The site on this DUF4440 domain-containing protein from Algoriphagus poses a problem of mixed chemistry. Aliphatic and aromatic side chains sit among acidic, basic and neutral polar groups, spread over helices, strands and loops. A binder has to cover the greasy parts without stripping water from polar groups that it cannot pair with.

Target sequence: MKLSLLLVFLFITNLAFSQSEKEVDEVLQKMRTALLTEDAATLRKLTSENLSYGHSAGTIENQEEFVAVFEAKNSDYQFWEVSDQTIAFHGKDLAIVRQNVKAEILSKLNGTTNSLNMGLMMIWVKERGEWKLLARQSFRYPQS

The starting design, a 64-residue minibinder with three helices: MSKAEKALKQILGVLSPEQAEEFLERVEEAIEKAREEDDDDEDEDEKDEKAENIIVDVYFYLYT

A model of the two together, with the target as the first chain:
Amino acid sequence: MKLSLLLVFLFITNLAFSQSEKEVDEVLQKMRTALLTEDAATLRKLTSENLSYGHSAGTIENQEEFVAVFEAKNSDYQFWEVSDQTIAFHGKDLAIVRQNVKAEILSKLNGTTNSLNMGLMMIWVKERGEWKLLARQSFRYPQS
Amino acid sequence: MSKAEKALKQILGVLSPEQAEEFLERVEEAIEKAREEDDDDEDEDEKDEKAENIIVDVYFYLYT
Repeated sequence: MKLSLLLVFLFITNLAFSQSEKEVDEVLQKMRTALLTEDAATLRKLTSENLSYGHSAGTIENQEEFVAVFEAKNSDYQFWEVSDQTIAFHGKDLAIVRQNVKAEILSKLNGTTNSLNMGLMMIWVKERGEWKLLARQSFRYPQS
Repeated sequence: MSKAEKALKQILGVLSPEQAEEFLERVEEAIEKAREEDDDDEDEDEKDEKAENIIVDVYFYLYT
């Protein structure tokens, strides 16, 4: 086989990998925005029907339970700051995403403010051409 | 309805039955612990506000 065909194959392969990273970064930004705006409809679209959404306290929500929290509009997220984001692919259809998150939530229930300082591990899977959050687990860091 | 009762009803309206069972158990434990440390000088409005805050804090602890 001619050398030029190998170079074209390698070039196309690199473009596909770069496109996958951009696609995952786009859904991560959409999810951040949907969390900040309590956009339950978008959060439903970005999550798998088999979602396992774990909180630092050890509670686990399925997709319907997760979405219901944001349909209630009991919270007003003041900010959601992401740092140290990594995306690691396992094949073409699975990504392990890690983030550190600092956030502040104003409760509409009693007017108090709650701070979050946590790490996230997320599993995103490509289902029928669309990236969906399949699993997420958070863990709180000590306050400093 | 007291502030604590209002917060409880609003939160229970969001939760599935399984979530509500765990939530109420955690709230009961937190309120009992807080009453063991209560100052006898607190009036009913102060106790209600403490209970409201405990309820809301438990909700956010479990689901954020």

All structures and binding effects here come from a model, and experiments might tell a different story. Each trial makes substitutions in the binder and is compared with the reference, meaning the best design up to that point.

## Trial 1: positions 16 and 19

The substitutions are S to K at position 16, in the loop after the first helix, and Q to F at position 19, in the second helix. Both original residues lie against target E65, and S16 hydrogen-bonds to it.

Computed binding goes down, so the starting design remains the reference. K16 still touches E65 but hydrogen-bonds to the target backbone at I60, while F19 rests on target T59. The binder's tail gains contacts with target S56 and R140, but packing against V69, I105 and, from binder L62, T59 is lost. Giving up polar partners for the E65 carboxylate may be part of the cost.

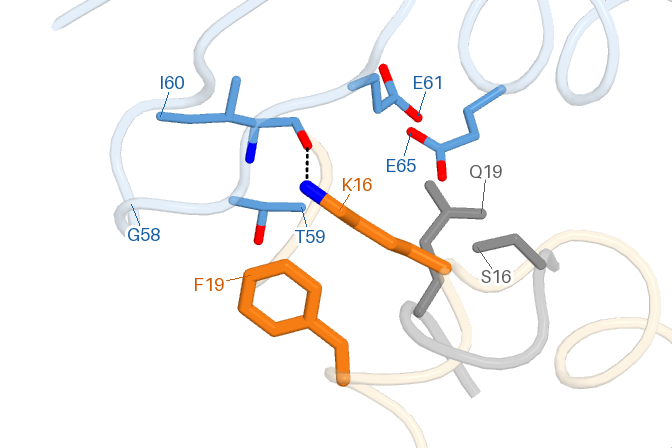
S to K at position 16 and Q to F at position 19 near target T59, I60 and E65, with old side chains gray, new ones orange and target residues blue. Only one of the repeated predictions is pictured each time, with dashes for its possible hydrogen bonds; some don't hold up in repeat predictions, and the text doesn't count them.

## Trial 2: positions 11 and 52

Next come I to R at position 11, in the first helix, and E to D at position 52, in the third. I11 packs against target L109, and E52 against the neighboring N110.

The pair is predicted to weaken binding severely and is dropped. The model cannot place this variant reliably, so there are no new contacts to read. A charged arginine is plausibly a poor partner for leucine, though the shortened acid could also contribute.

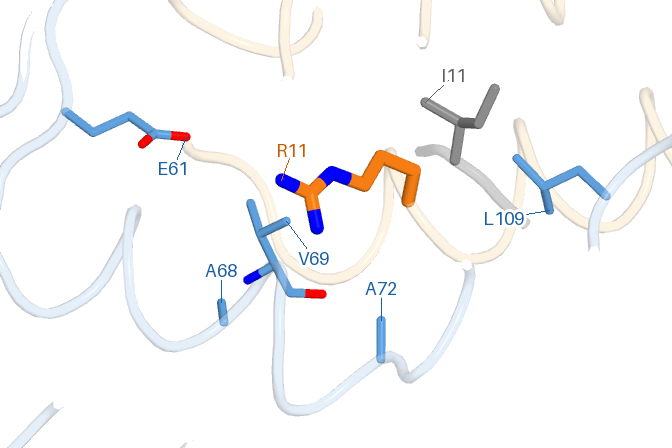
I to R at position 11, overlaid on the earlier design's pose, near target V69, A72 and L109.

## Trial 3: positions 14 and 59

This trial combines V to I at position 14, in the first helix, with Y to W at position 59, in the third. V14 sits on target V69, while Y59 only grazes V69 and L109.

Computed binding goes up, and both substitutions enter the reference. I14 reaches target A72, and W59 takes over the packing on V69. Larger hydrophobic side chains probably cover this nonpolar face of the target helix more fully, although their separate shares are unknown.

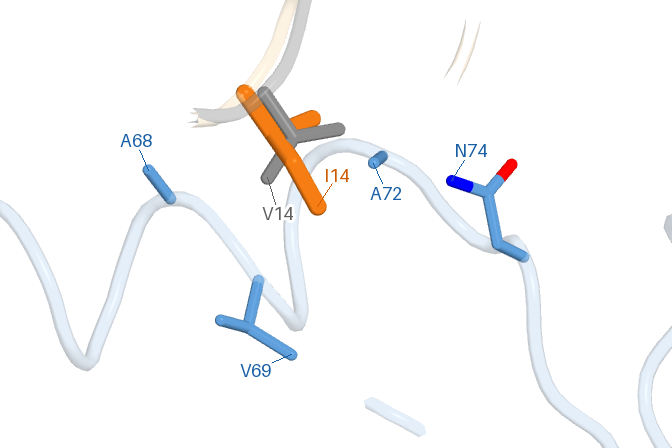
V to I at position 14, beside target A68, V69 and A72.

## Trial 4: positions 22 and 53

Here we have E to Y at position 22, in the second helix, and N to D at position 53, in the third. E22 hardly meets target T59, whereas N53 hydrogen-bonds to target N110.

The combination is predicted to be harmful and is not kept. Y22 settles on T59 and D53 retains the bond to N110. Further along, binder F60 trades target S107 for L116, which binder T64 lets go. These contacts do not clearly explain the decline.

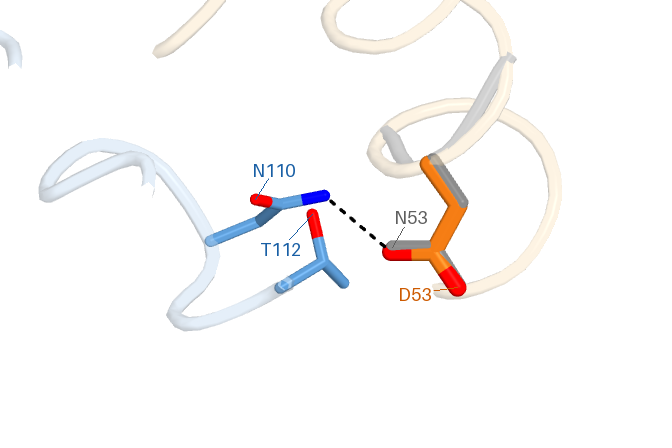
N to D at position 53, with target N110 and T112.

## Trial 5: positions 19 and 52

The changes are Q to M at position 19 and E to Q at position 52. In the reference, Q19 leans on target E65 and E52 on target N110.

This is predicted to weaken binding, leaving the reference as it was. M19 stays on E65, and Q52 keeps N110 while adding a hydrogen bond to the target backbone at L109. Binder S16 and L62 lose some packing, and F60 again moves from target S107 to L116. Methionine offers a carboxylate no hydrogen-bond donor, which may outweigh the added bond.

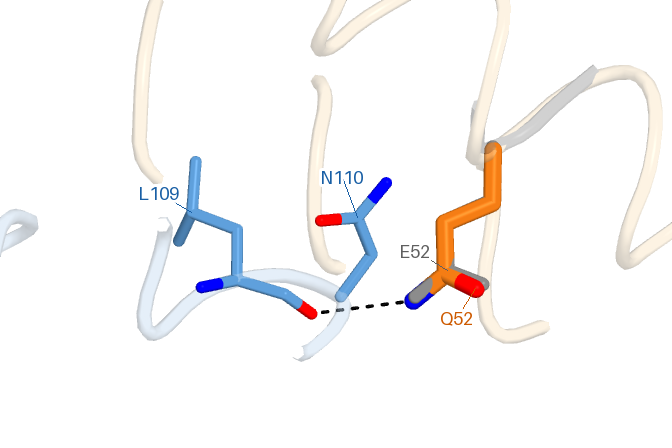
E to Q at position 52, next to target L109 and N110.

## Trial 6: positions 7 and 60

A to P at position 7, in the first helix, is paired with F to I at position 60, in the third. A7 just brushes target L109. F60 packs against target I105, S107 and N114, and has a backbone hydrogen bond with R140.

Computed binding drops steeply, and the variant is discarded with no trustworthy pose. Proline lacks the amide hydrogen that a helix needs, and isoleucine cannot span the surface that a phenyl ring covers. Either could be responsible.

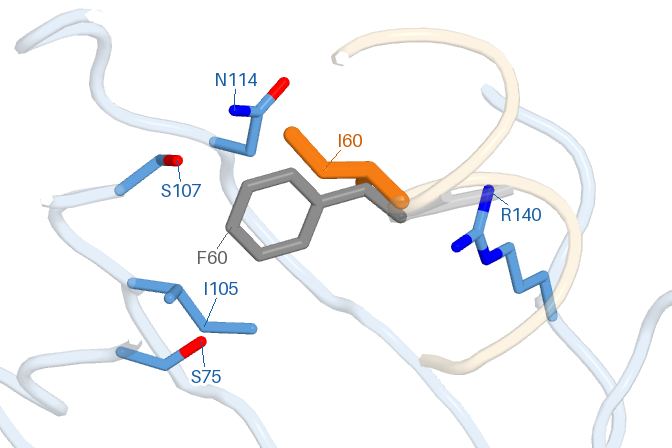
F to I at position 60, among target I105, S107, N114 and R140.

## Trial 7: positions 19 and 64

Now the substitutions are Q to R at position 19 and T to F at position 64, the binder's C-terminus. Q19 touches target E65, and T64 rests on target I105 and L116.

Together they are predicted to strengthen binding greatly, and both are carried into the reference. R19 forms a salt bridge with E65 and a hydrogen bond to the target backbone at I60, while F64 packs against target Y77 and I105. Binder I14 adds target A68, F60 swaps S107 for L116, and S16 releases E65. The likely explanation is a cation matched to an acid and a ring matched to a hydrophobic patch, but the trial cannot divide the credit.

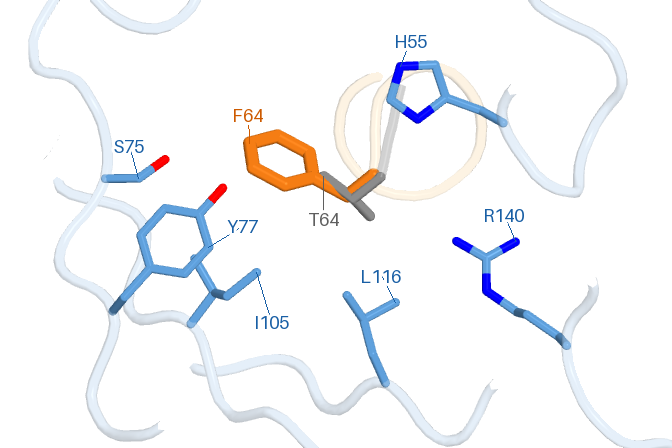
T to F at position 64, surrounded by target H55, Y77, I105 and L116.

## Trial 8: positions 56 and 64

This pair is V to D at position 56, in the third helix, and F to L at position 64. V56 lies against target L109 and N110, and F64 against Y77 and I105.

Computed binding goes down sharply, so neither is adopted. D56 hydrogen-bonds to target S107 and T112 but leaves L109. L64 holds I105 without reaching Y77, and binder F60 slips off I105. Binder Q10 gains a hydrogen bond to target N74 and W59 picks up L109, yet these gains apparently cannot repay the lost nonpolar packing.

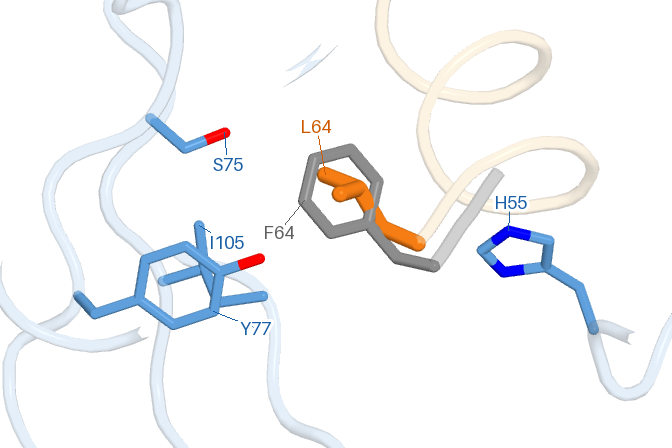
F to L at position 64, near target Y77 and I105.

## Trial 9: positions 19 and 52

R to K at position 19 comes with E to H at position 52. R19 binds target E65 and the I60 backbone, and E52 touches target N110.

The exchange is predicted to be harmless but brings no clear gain, so the reference stands. K19 reproduces both of arginine's polar interactions, and H52 stays on N110 while bonding to the L109 backbone. Binder S16 regains its bond to E65, and F64 adds target L116. A long cationic side chain seems to be what counts at position 19.

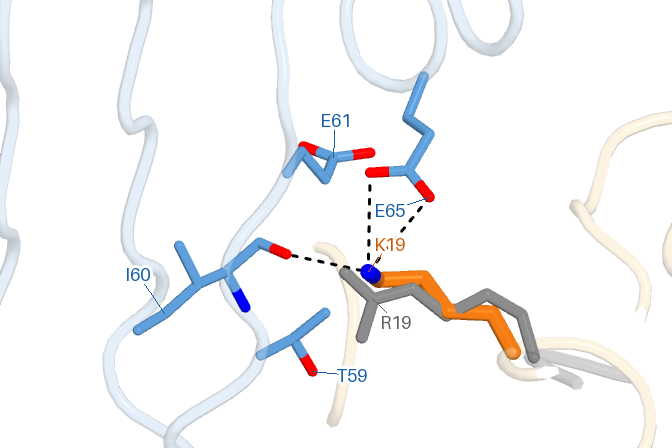
R to K at position 19, facing target I60 and E65.

## Trial 10: positions 19 and 57

R to K at position 19 is now joined by D to S at position 57, in the third helix. R19 pairs with target E65 and the I60 backbone, while D57 only skims target N114.

Computed binding is essentially unchanged, as is the reference. K19, S16 and F64 behave as in the previous trial, and S57 makes no lasting target contact. This supports lysine as a stand-in for arginine and suggests that position 57 is peripheral.

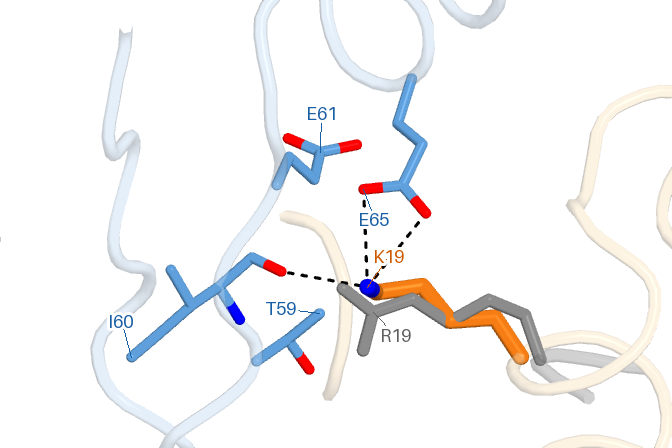
R to K at position 19, with target T59, I60, E61 and E65.

## Trial 11: positions 63 and 64

At the C-terminal end, the substitutions are Y to D at position 63 and F to M at position 64. Y63 covers target T59 and E61 and has a backbone hydrogen bond with H55. F64 contacts target Y77 and I105.

These are predicted to be very harmful and are set aside. D63 keeps the bond with H55 but puts a negative charge near E61. M64 shifts to target L116 and R140, with a backbone hydrogen bond involving S138. The R19 salt bridge disappears, as do the contacts of binder I14 with A68 and F60 with I105, though S16 bonds to E65. Charge repulsion and the loss of the aromatic rings probably both matter.

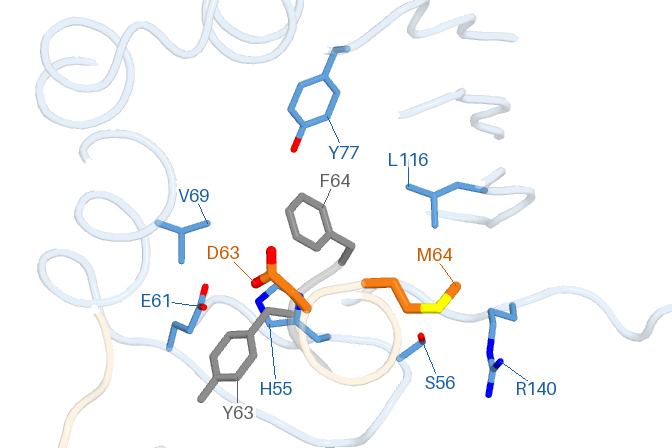
Y to D at position 63 and F to M at position 64, near target H55, E61, Y77 and L116.

## Trial 12: positions 52 and 56

The third helix receives E to A at position 52 and V to R at position 56. Both original residues touch target N110, and V56 also meets L109.

A large fall in computed binding rules this variant out, and its placement on the target is uncertain. As with aspartate earlier, a charge replaces valine beside L109, which suggests that position 56 needs a compact nonpolar group. Neither trial tests that alone.

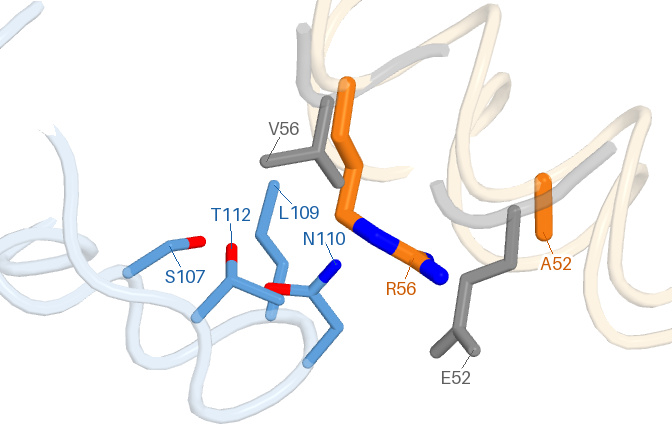
E to A at position 52 and V to R at position 56, beside target L109 and N110.

## Trial 13: positions 62 and 64

L to E at position 62, in the third helix, accompanies F to T at position 64, which restores the starting residue. L62 has a backbone hydrogen bond with target T59, and F64 sits on target Y77 and I105.

The result is predicted to weaken binding substantially and is not retained. E62 adds another hydrogen bond to T59. T64 bonds with target H55, S56 and R140 and touches L116, and binder Y61 reaches R140. The Y77 and I105 packing is gone, however, and polar bonds that compete with water are probably a poor replacement.

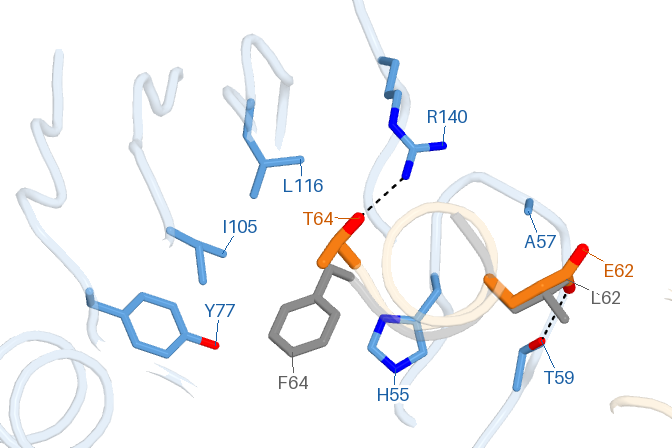
L to E at position 62 and F to T at position 64, with target H55, T59, Y77, I105 and R140.

## Trial 14: positions 14 and 62

The substitutions are I to Q at position 14 and L to P at position 62. I14 covers target A68, V69 and A72, and L62 makes its backbone hydrogen bond with target T59.

Computed binding goes far down, no convincing complex emerges, and the reference is kept. Glutamine would bring a polar amide to a nonpolar patch, while proline could distort the helix end and disrupt the backbone bond.

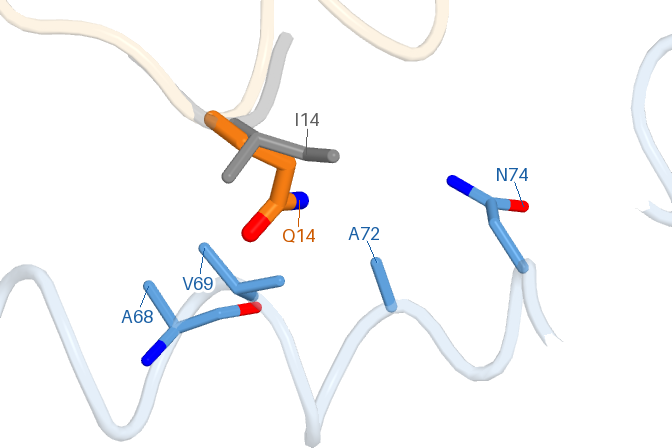
I to Q at position 14, superimposed on the earlier design's pose, by target A68, V69 and A72.

## Trial 15: positions 59 and 62

W to Y at position 59, another reversion, is combined with L to T at position 62. W59 rests on target V69, and L62 is backbone-bonded to target T59.

The pair is predicted to be strongly harmful and goes no further. Y59 contacts target L109 instead of V69, while T62 preserves the backbone bond. Losing the indole on V69 is a plausible cause. Leucine may also support the binder's own helix, since every replacement at position 62 appears in a variant with much lower computed binding.

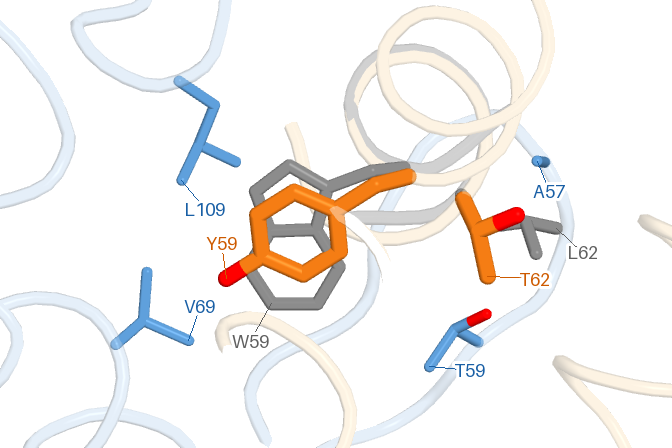
W to Y at position 59 and L to T at position 62, near target T59, V69 and L109.

## Trial 16: positions 53 and 60

This trial makes N to T at position 53 and F to S at position 60. N53 hydrogen-bonds to target N110, and F60 spans target I105, N114 and L116.

Computed binding goes down markedly, and the reference holds. T53 scarcely reaches N110. S60 hydrogen-bonds to N114 but leaves I105 and L116, and binder F64 loses target Y77. The F60 ring may therefore both cover the strands and help position the terminal ring, though the lost N110 bond could contribute too.

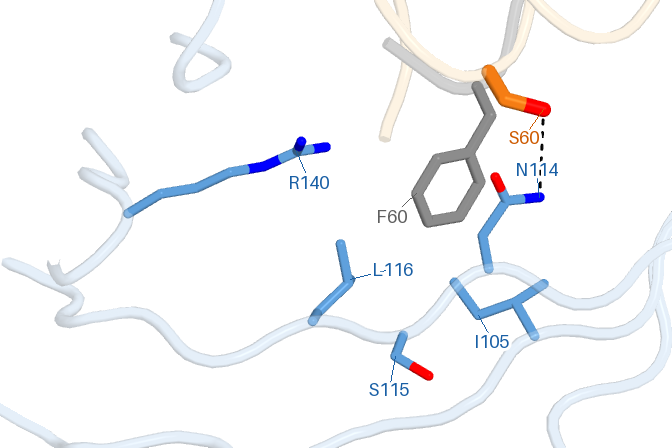
F to S at position 60, against target I105, N114 and L116.

## The best design and what the target favors

The best design is the one from trial 7, which carries I14, R19, W59 and F64. Its modelled interface is confident, and its computed binding is far above that of the start.

Final sequence: MSKAEKALKQILGILSPERAEEFLERVEEAIEKAREEDDDDEDEDEKDEKAENIIVDVWFYLYF

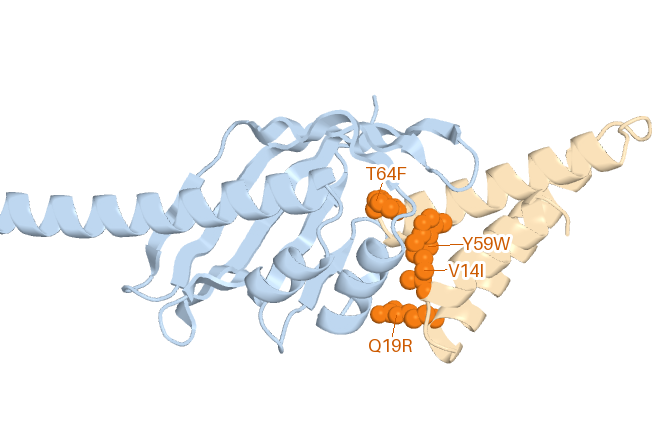
The whole final complex, with the target pale blue, the binder pale orange and side chains that differ from the start as orange spheres.

The predictions favor a broad hydrophobic contact, with the caveat that substitutions always came in pairs. Binder F60 and F64 supply aromatic rings for target Y77, I105 and L116, while I14 and W59 cover the helix face at A68, V69 and A72. Nonpolar I11 and V56 flank target L109.

Around that core, the model favors arginine or lysine at position 19 for target E65 and the I60 backbone, and asparagine at position 53 for N110. L62 and Y63 are worth keeping, with their backbone hydrogen bonds to target T59 and H55. Position 57 appears to tolerate serine, and position 52 histidine.

The predictions argue against charges beside target L109, an acid next to E61, proline in the binder's helices, and trading the aromatic rings for smaller side chains, even when the trade adds hydrogen bonds.